# Changing a nanobody against a DUF3489 domain-containing protein

The target was a DUF3489 domain-containing protein from Paracoccaceae.

Target sequence: MQDKTINNALLALRRQIDRDNLDGMDHVEALLSLRGVPIPRLSPARKPDVAGKGVMARMIIEALQAGHSTQSGVTAHVAARRPDLSEWDAYRRTSLCLARLKRSGRVVREGRAWRLANKGVIMA

Starting nanobody, numbered sequentially rather than by an antibody scheme: EVQLVESGGGLVQPGGSLRLSCAASGGTSSNAIDGWFRQAPGKEREFVAAILPINGAKAYADSVKGRFTISADNSKNTAYLQMNSLKPEDTAVYYCAKIYYDGSIDWGQGTLVTVSS

This is the structural model for those sequences.
């Protein structure tokens, strides 16, 4: 496993995204967090979910509870409920949110399948 | 299953150019981060370049900045590394990789680049 080289690539992308004020910071930071890499503070305001926090996670958890287990199936569940999103945006946001949920221990990945951790965790 | 195939390696004189390609087959992965890495004999593998194709964000190792250019063609599911002003210290096996949003990684098998007089 080549963790150092992948981590270096992600950190370099993060610095360039920040320097040039580009999109994609959420993608790179989610991957860094998933890999357990300490994330230097660059934009603390970007860490707070200022819009849509919990909404995407809830839709994904609902998809997994309904029996969808593939990324494409979960994405389709999200897209049906967010017709304002393109197919690409629905896929991208689903992928990011799955990574966040895995990092927080709320979902697990087994091969190409996604499942709720510990038998269908329900948000209290 | 995604299979990554590197091409474009070879022998080149110092100051020359090469273009590496990394074609992905067997899947739709246009949203993955594409990366190029290299390993010189007796050294650890190192990061060379990465691109986030959805928005074009690019990053390079300091040792190649200004000489190498990463790009991607999402319609062909292919990433490229344009290597200009090559130096003997660029001699290495070059690997491409796709880093997916779920943290999984596919690696190519590598292509040898030799920069020598």
């Amino acid at each position: 496993m080549q963790d150092k080289t992948i981590n270096n690539a992600l950190l370099a992308l993060r610095r360039q995204i920040d320097r040039d004020n580009l999109d994609g910071m959420d993608h790179v930071e989610a991957l860094l967090s998933l890999r357990g890499v300490p994330i230097p503070r660059l934009s603390p305001a970007r860490k707070p979910d200022v819009a849509g926090k919990g909404v995407m996670a809830r839709m994904i958890i609902e998809a997994l509870q309904a029996g969808h287990s593939t990324q494409s199936g979960v994405t389709a569940h999200v897209a049906a409920r967010r017709p304002d999103l393109s197919e690409w945006d629905a896929y991208r946001r689903t992928s990011l949110c799955l990574a966040r949920l895995k990092r927080s221990g709320r979902v697990v990945r087994e091969g190409r399948a996604w499942r709720l951790a510990n038998k269908g965790v329900i948000m209290a | 299953e995604v299979q990554l195939v590197e091409s474009g390696g070879g022998l080149v004189q110092p100051g020359g150019s090469l273009r590496l390609s990394c074609a992905a087959s067997g899947g739709t992965s246009s949203n993955a981060i594409d990366g190029w890495f290299r390993q010189a004999p007796g050294k650890e593998r190192e990061f060379v370049a990465a691109i986030l194709p959805i928005n074009g964000a690019k990053a390079y190792a300091d040792s190649v900045k200004g000489r190498f250019t990463i790009s991607a063609d999402n319609s062909k599911n292919t990433a490229y590394l344009q290597m200009n002003s090559l130096k003997p210290e660029d001699t290495a096996v070059y690997y491409c990789a796709k880093i997916y949003y779920d943290g999984s990684i596919d690696w190519g098998q590598g292509t040898l680049v030799t920069v020598s007089s």

All structures and binding outcomes here were computed, not measured.

## 1. A59V + D102E

In the binder, CDR2's A59 rested against target A12 and L13, while CDR3's D102 formed a salt bridge with target R109. Of the two, the starting design and this variant, the better predicted binder was the start, by far.

The variant could not be placed reliably. Valine may have crowded the target helix, though the longer glutamate could also have been responsible.

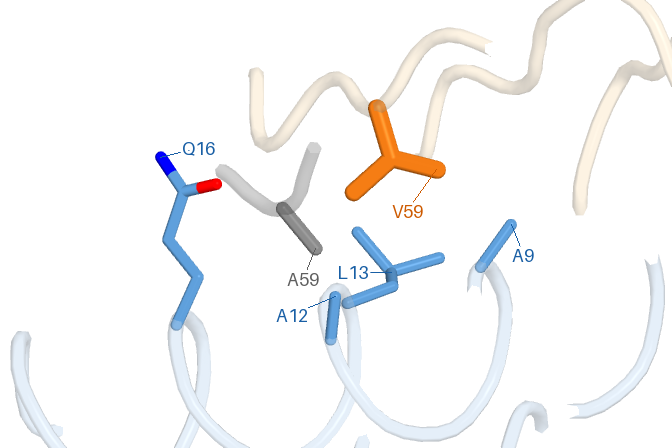
A59V beside target A9, A12, L13 and Q16, with the old side chain gray, the new one orange and target residues blue. These views use one predicted model apiece and draw its polar contacts as dashes; only those that persist from model to model count as bonds in the text.

## 2. I33V + A57V

Binder I33 in CDR1 touched target L13, and A57 in CDR2 touched target I17. Predicted affinity rose, making this variant the running best.

V33 kept target L13, V57 met target L22, and the binder's unchanged L52 gained target L13 and V28. Trimming one side chain and enlarging another probably improved the fit to this hydrophobic patch.

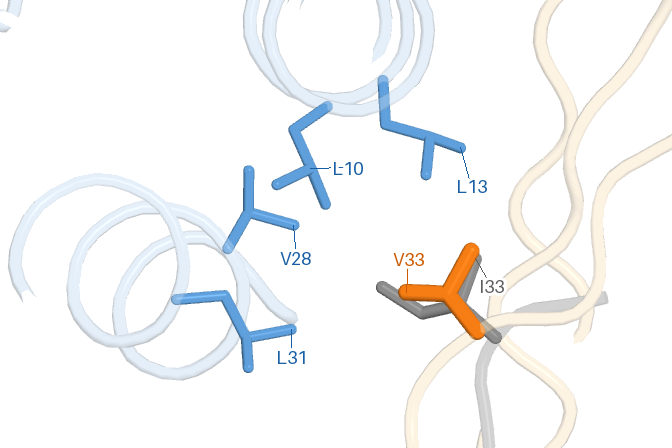
I33V with target L10, L13, V28 and L31.

## 3. L52I + Y101L + G103W + I105G

Binder L52 in CDR2 lay against target L13 and V28. In CDR3, Y101 touched target H27, G103 grazed target L31 and L34, and I105 touched target I6. Here's what these changes did: they lowered predicted affinity, and were dropped.

L101 reached target A30, L31, L34 and Y91, and V57 gained target I17. However, I52 lost target V28, W103 only brushed target R112, and G105 had no stable contact. The new packing apparently could not repay those losses.

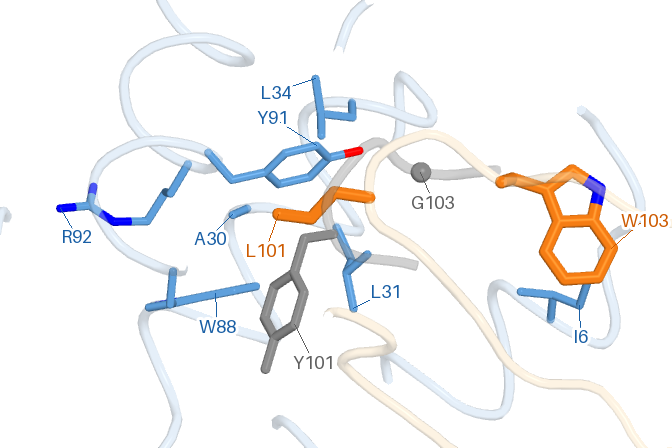
Y101L + G103W with target I6, A30, L31, L34, W88, Y91 and R92, the old binder overlaid on the new pose.

## 4. V33Y + I105L

Binder V33 sat against target L13, and I105 against target I6. Between this variant and the running best, the prediction strongly favored the running best.

No dependable complex emerged. Tyrosine was plausibly too bulky for position 33, although leucine's different branching at 105 may have contributed.

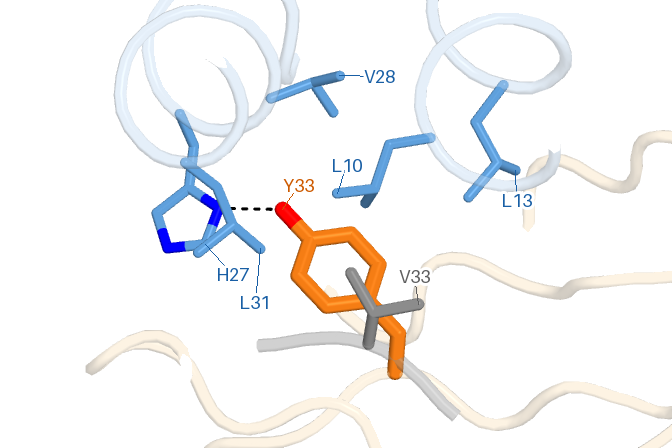
V33Y with target L10, L13, H27, V28 and L31.

## 5. K58T + D102N + G103A + I105V

Binder K58 in CDR2 grazed target L13 and Q16. D102 and G103 skimmed target L34, with G103 also near target L31, while I105 touched target I6. Modelled affinity rose, and all four changes were carried forward.

A103 now rested on target L34, V105 kept target I6, and T58 and N102 remained marginal. Alanine's methyl meeting a leucine was a plausible benefit, but no variant isolated it.

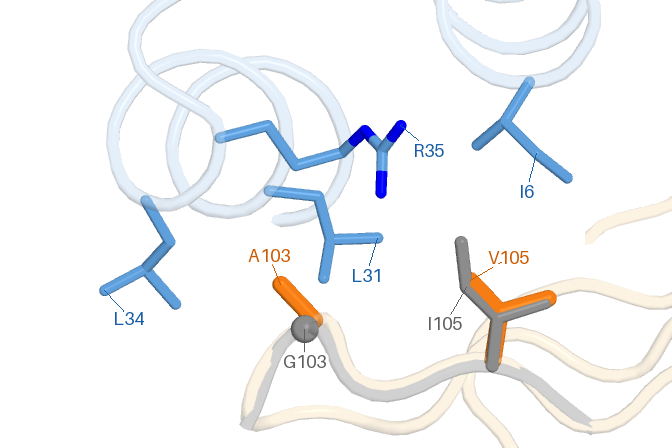
G103A + I105V with target I6, L31, L34 and R35, the old binder overlaid on the new pose.

## 6. L52P + I99L + N102D + A103H

Binder L52 touched target L13 and V28, and CDR3's I99 touched target I6 and L31. A103 contacted target L34, which N102 only brushed. Together, these changes sharply lowered predicted affinity and were discarded.

The binding arrangement was too uncertain to read contacts from. Proline could have distorted CDR2, or histidine could have fitted poorly where alanine sat.

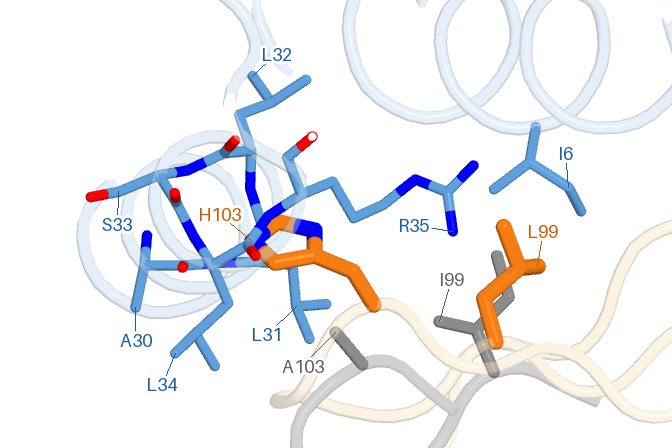
I99L + A103H overlaid on the earlier pose, with target I6, A30, L31, L32, S33, L34 and R35.

## 7. I51K + N55G + Y100V + Y101V

In CDR2, I51 grazed target L13 and N55 hydrogen-bonded to the backbone of target D23. In CDR3, Y100 grazed target L31 and Y101 touched target H27. Of the two designs, the running best remained the better predicted binder.

K51, V100 and V101 made only glancing contacts, G55 lost the hydrogen bond, and V33 lost target L13. Those losses may have outweighed new contacts from binder L52, P53 and V57 to target G24, H27 and Q16, respectively.

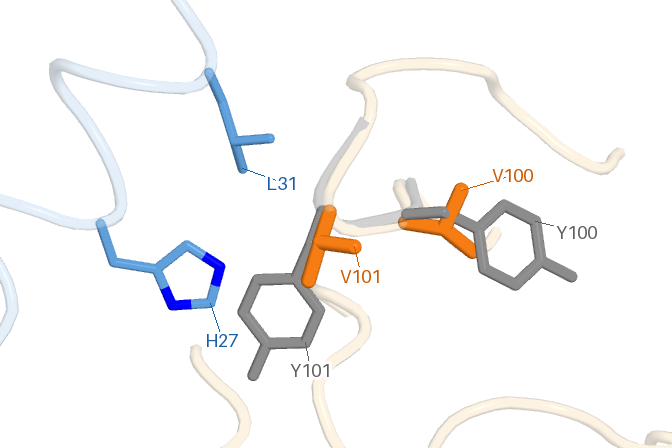
Y100V + Y101V with target H27 and L31.

## 8. Y100V + V105A

Binder Y100 skimmed target L31, and V105 rested on target I6. Expected affinity fell relative to the running best, so neither change stayed.

V100 remained peripheral and A105 still reached target I6. Target L31 lost binder I99 but gained binder A32 and A103, and A103's backbone hydrogen-bonded to target R35. These contacts did not clearly explain the drop, though alanine may have covered I6 less fully.

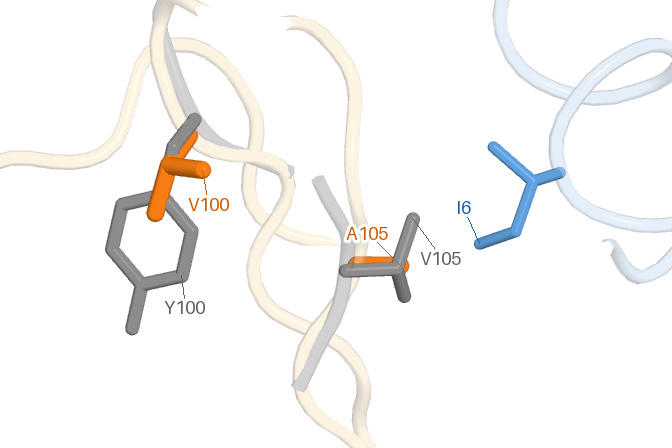
Y100V + V105A with target I6, the old binder overlaid on the new pose.

## 9. P53V + Y101S

Binder P53 in CDR2 had no lasting target contact, while Y101 leaned on target H27. Here's what this pair did: it raised predicted affinity, giving a new running best.

V53 only brushed target I122, and S101 target L31 and L34. Nearby, however, binder I51 gained target G120 and I122, and L52 gained target G24. Removing proline may have freed CDR2 to engage the target's C-terminal tail, although the serine's share could not be separated.

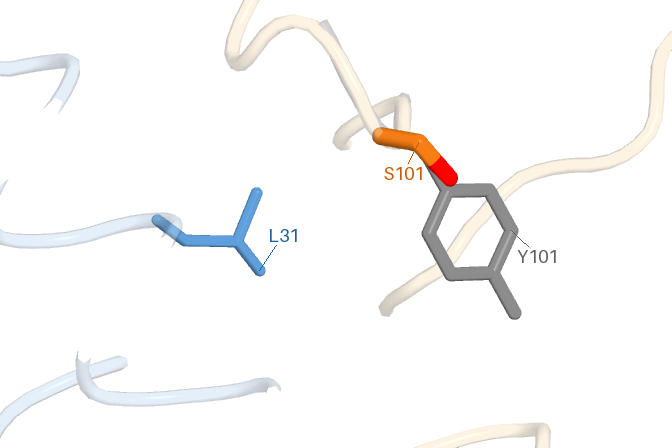
Y101S with target L31, the old binder overlaid on the new pose.

## 10. I99R + Y100F

Binder I99 nestled against target I6 and L10, while Y100 grazed target L31. The better predicted binder of the two was the running best, by a wide margin.

The variant found no convincing placement. Putting arginine's charge among hydrophobic side chains seemed a likelier cause than removing a peripheral hydroxyl.

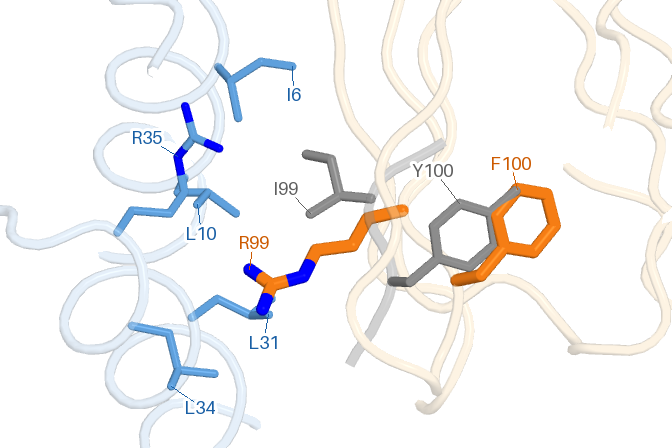
I99R + Y100F overlaid on the earlier pose, with target I6, L10, L31, L34 and R35.

## 11. L52T + S101Y

Binder L52 touched target G24 and V28, and S101 skimmed target L31 and L34. Computed affinity fell, and the running best stood.

T52 contacted target L13 instead, and Y101 returned to target H27. Binder I54 lost that histidine, and I51 lost target G120 and I122. The shorter threonine, the returning tyrosine or both may have shifted CDR2 away from the tail.

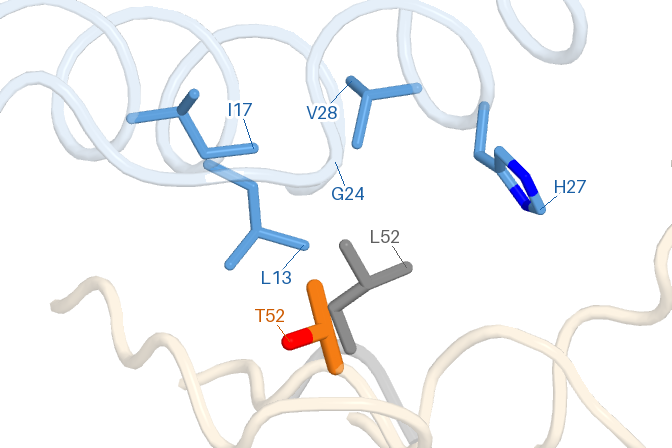
L52T with target L13, I17, G24, H27 and V28.

## 12. N102K + V105F

Binder N102 lightly touched target L34, and V105 sat on target I6. These changes greatly lowered predicted affinity and were not kept.

K102 stayed marginal, while F105 reached target D3, I6 and R35. Meanwhile, binder I51 lost its tail contacts and G56 lost its backbone hydrogen bond to target G120. The large ring may have tilted the binder, gaining local contact at CDR2's expense.

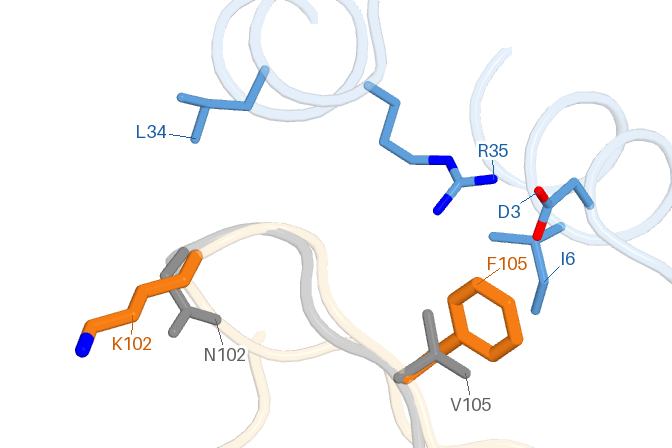
N102K + V105F with target D3, I6, L34 and R35.

## 13. I51P + L52D

Binder I51 lay against target G120 and I122, and L52 against target G24 and V28. Of this variant and the running best, the latter was predicted to bind far better.

No trustworthy complex was obtained. Aspartate would be costly to bury beside target V28, and proline might have disrupted the strand leading into the loop.

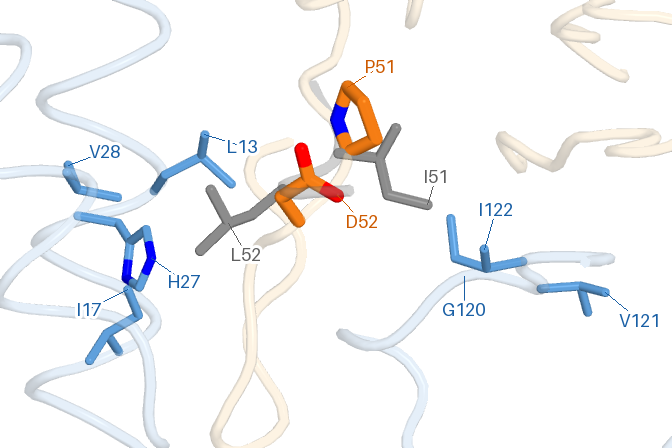
I51P + L52D overlaid on the earlier pose, with target L13, I17, H27, V28, G120, V121 and I122.

## 14. L52N + I54V

In CDR2, L52 contacted target G24 and V28, and I54 contacted target H27. Predicted affinity fell, leaving the running best in place.

N52 merely skimmed target L13, H27 and I122, and V54 had no persistent partner. A polar amide and a shorter side chain probably gave up useful hydrophobic packing.

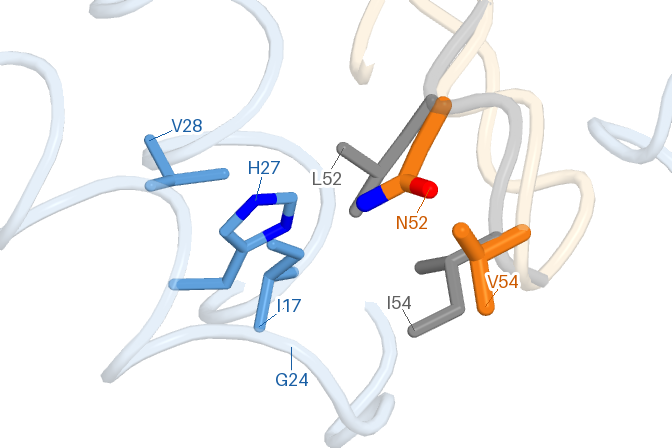
L52N + I54V with target I17, G24, H27 and V28.

## 15. V53L + G56M + V57F + T58I

In CDR2, V53 grazed target I122, G56 shared a backbone hydrogen bond with target G120, and V57 touched target I17 and L22. T58 lay against target N118 and K119, hydrogen-bonding to both backbones. Here's what these changes did: they cut predicted affinity steeply, and were dropped.

The variant's position on the target was unresolved. Added bulk may have blocked the tail, and isoleucine lacked threonine's hydrogen-bonding hydroxyl.

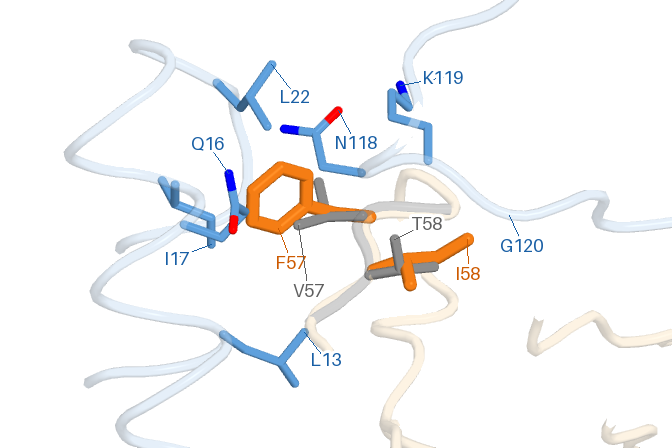
V57F + T58I overlaid on the earlier pose, with target L13, Q16, I17, L22, N118, K119 and G120.

## What the predictions favored

The overall best was variant 9, carrying I33V + P53V + A57V + K58T + Y101S + D102N + G103A + I105V. It was predicted to bind far better than the start, with moderate confidence in its interface.

Final sequence: EVQLVESGGGLVQPGGSLRLSCAASGGTSSNAVDGWFRQAPGKEREFVAAILVINGVTAYADSVKGRFTISADNSKNTAYLQMNSLKPEDTAVYYCAKIYSNASVDWGQGTLVTVSS

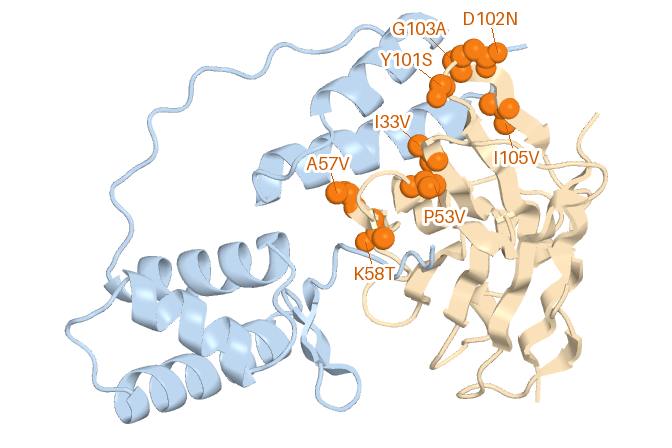
The final complex, target pale blue and binder pale orange, with side chains that differ from the start as orange spheres.

The predictions favored modest aliphatic side chains against the target's helices: binder V33 on target L13, L52 on G24 and V28, I54 on H27, V57 on I17 and L22, I99 on I6 and L10, A103 on L34 and R35, and V105 on I6. The binder's unchanged framework residues F37, R45, F47 and W107 covered the target's N-terminal region, with R45 forming a salt bridge to target D3.

They also favored holding the target's tail, N118 to A124, through hydrophobic I51 and hydrogen bonds from binder N55, G56, T58 and framework A72, N74 and S75.

Because changes always came in groups, the cautions are inferences. Every variant replacing binder L52 fared worse, as did those putting glycine, alanine, leucine or phenylalanine at 105. The predictions likewise favored avoiding charge at 51 and 99, proline at 51 to 53, and bulky side chains at 33, 56, 57 and 103.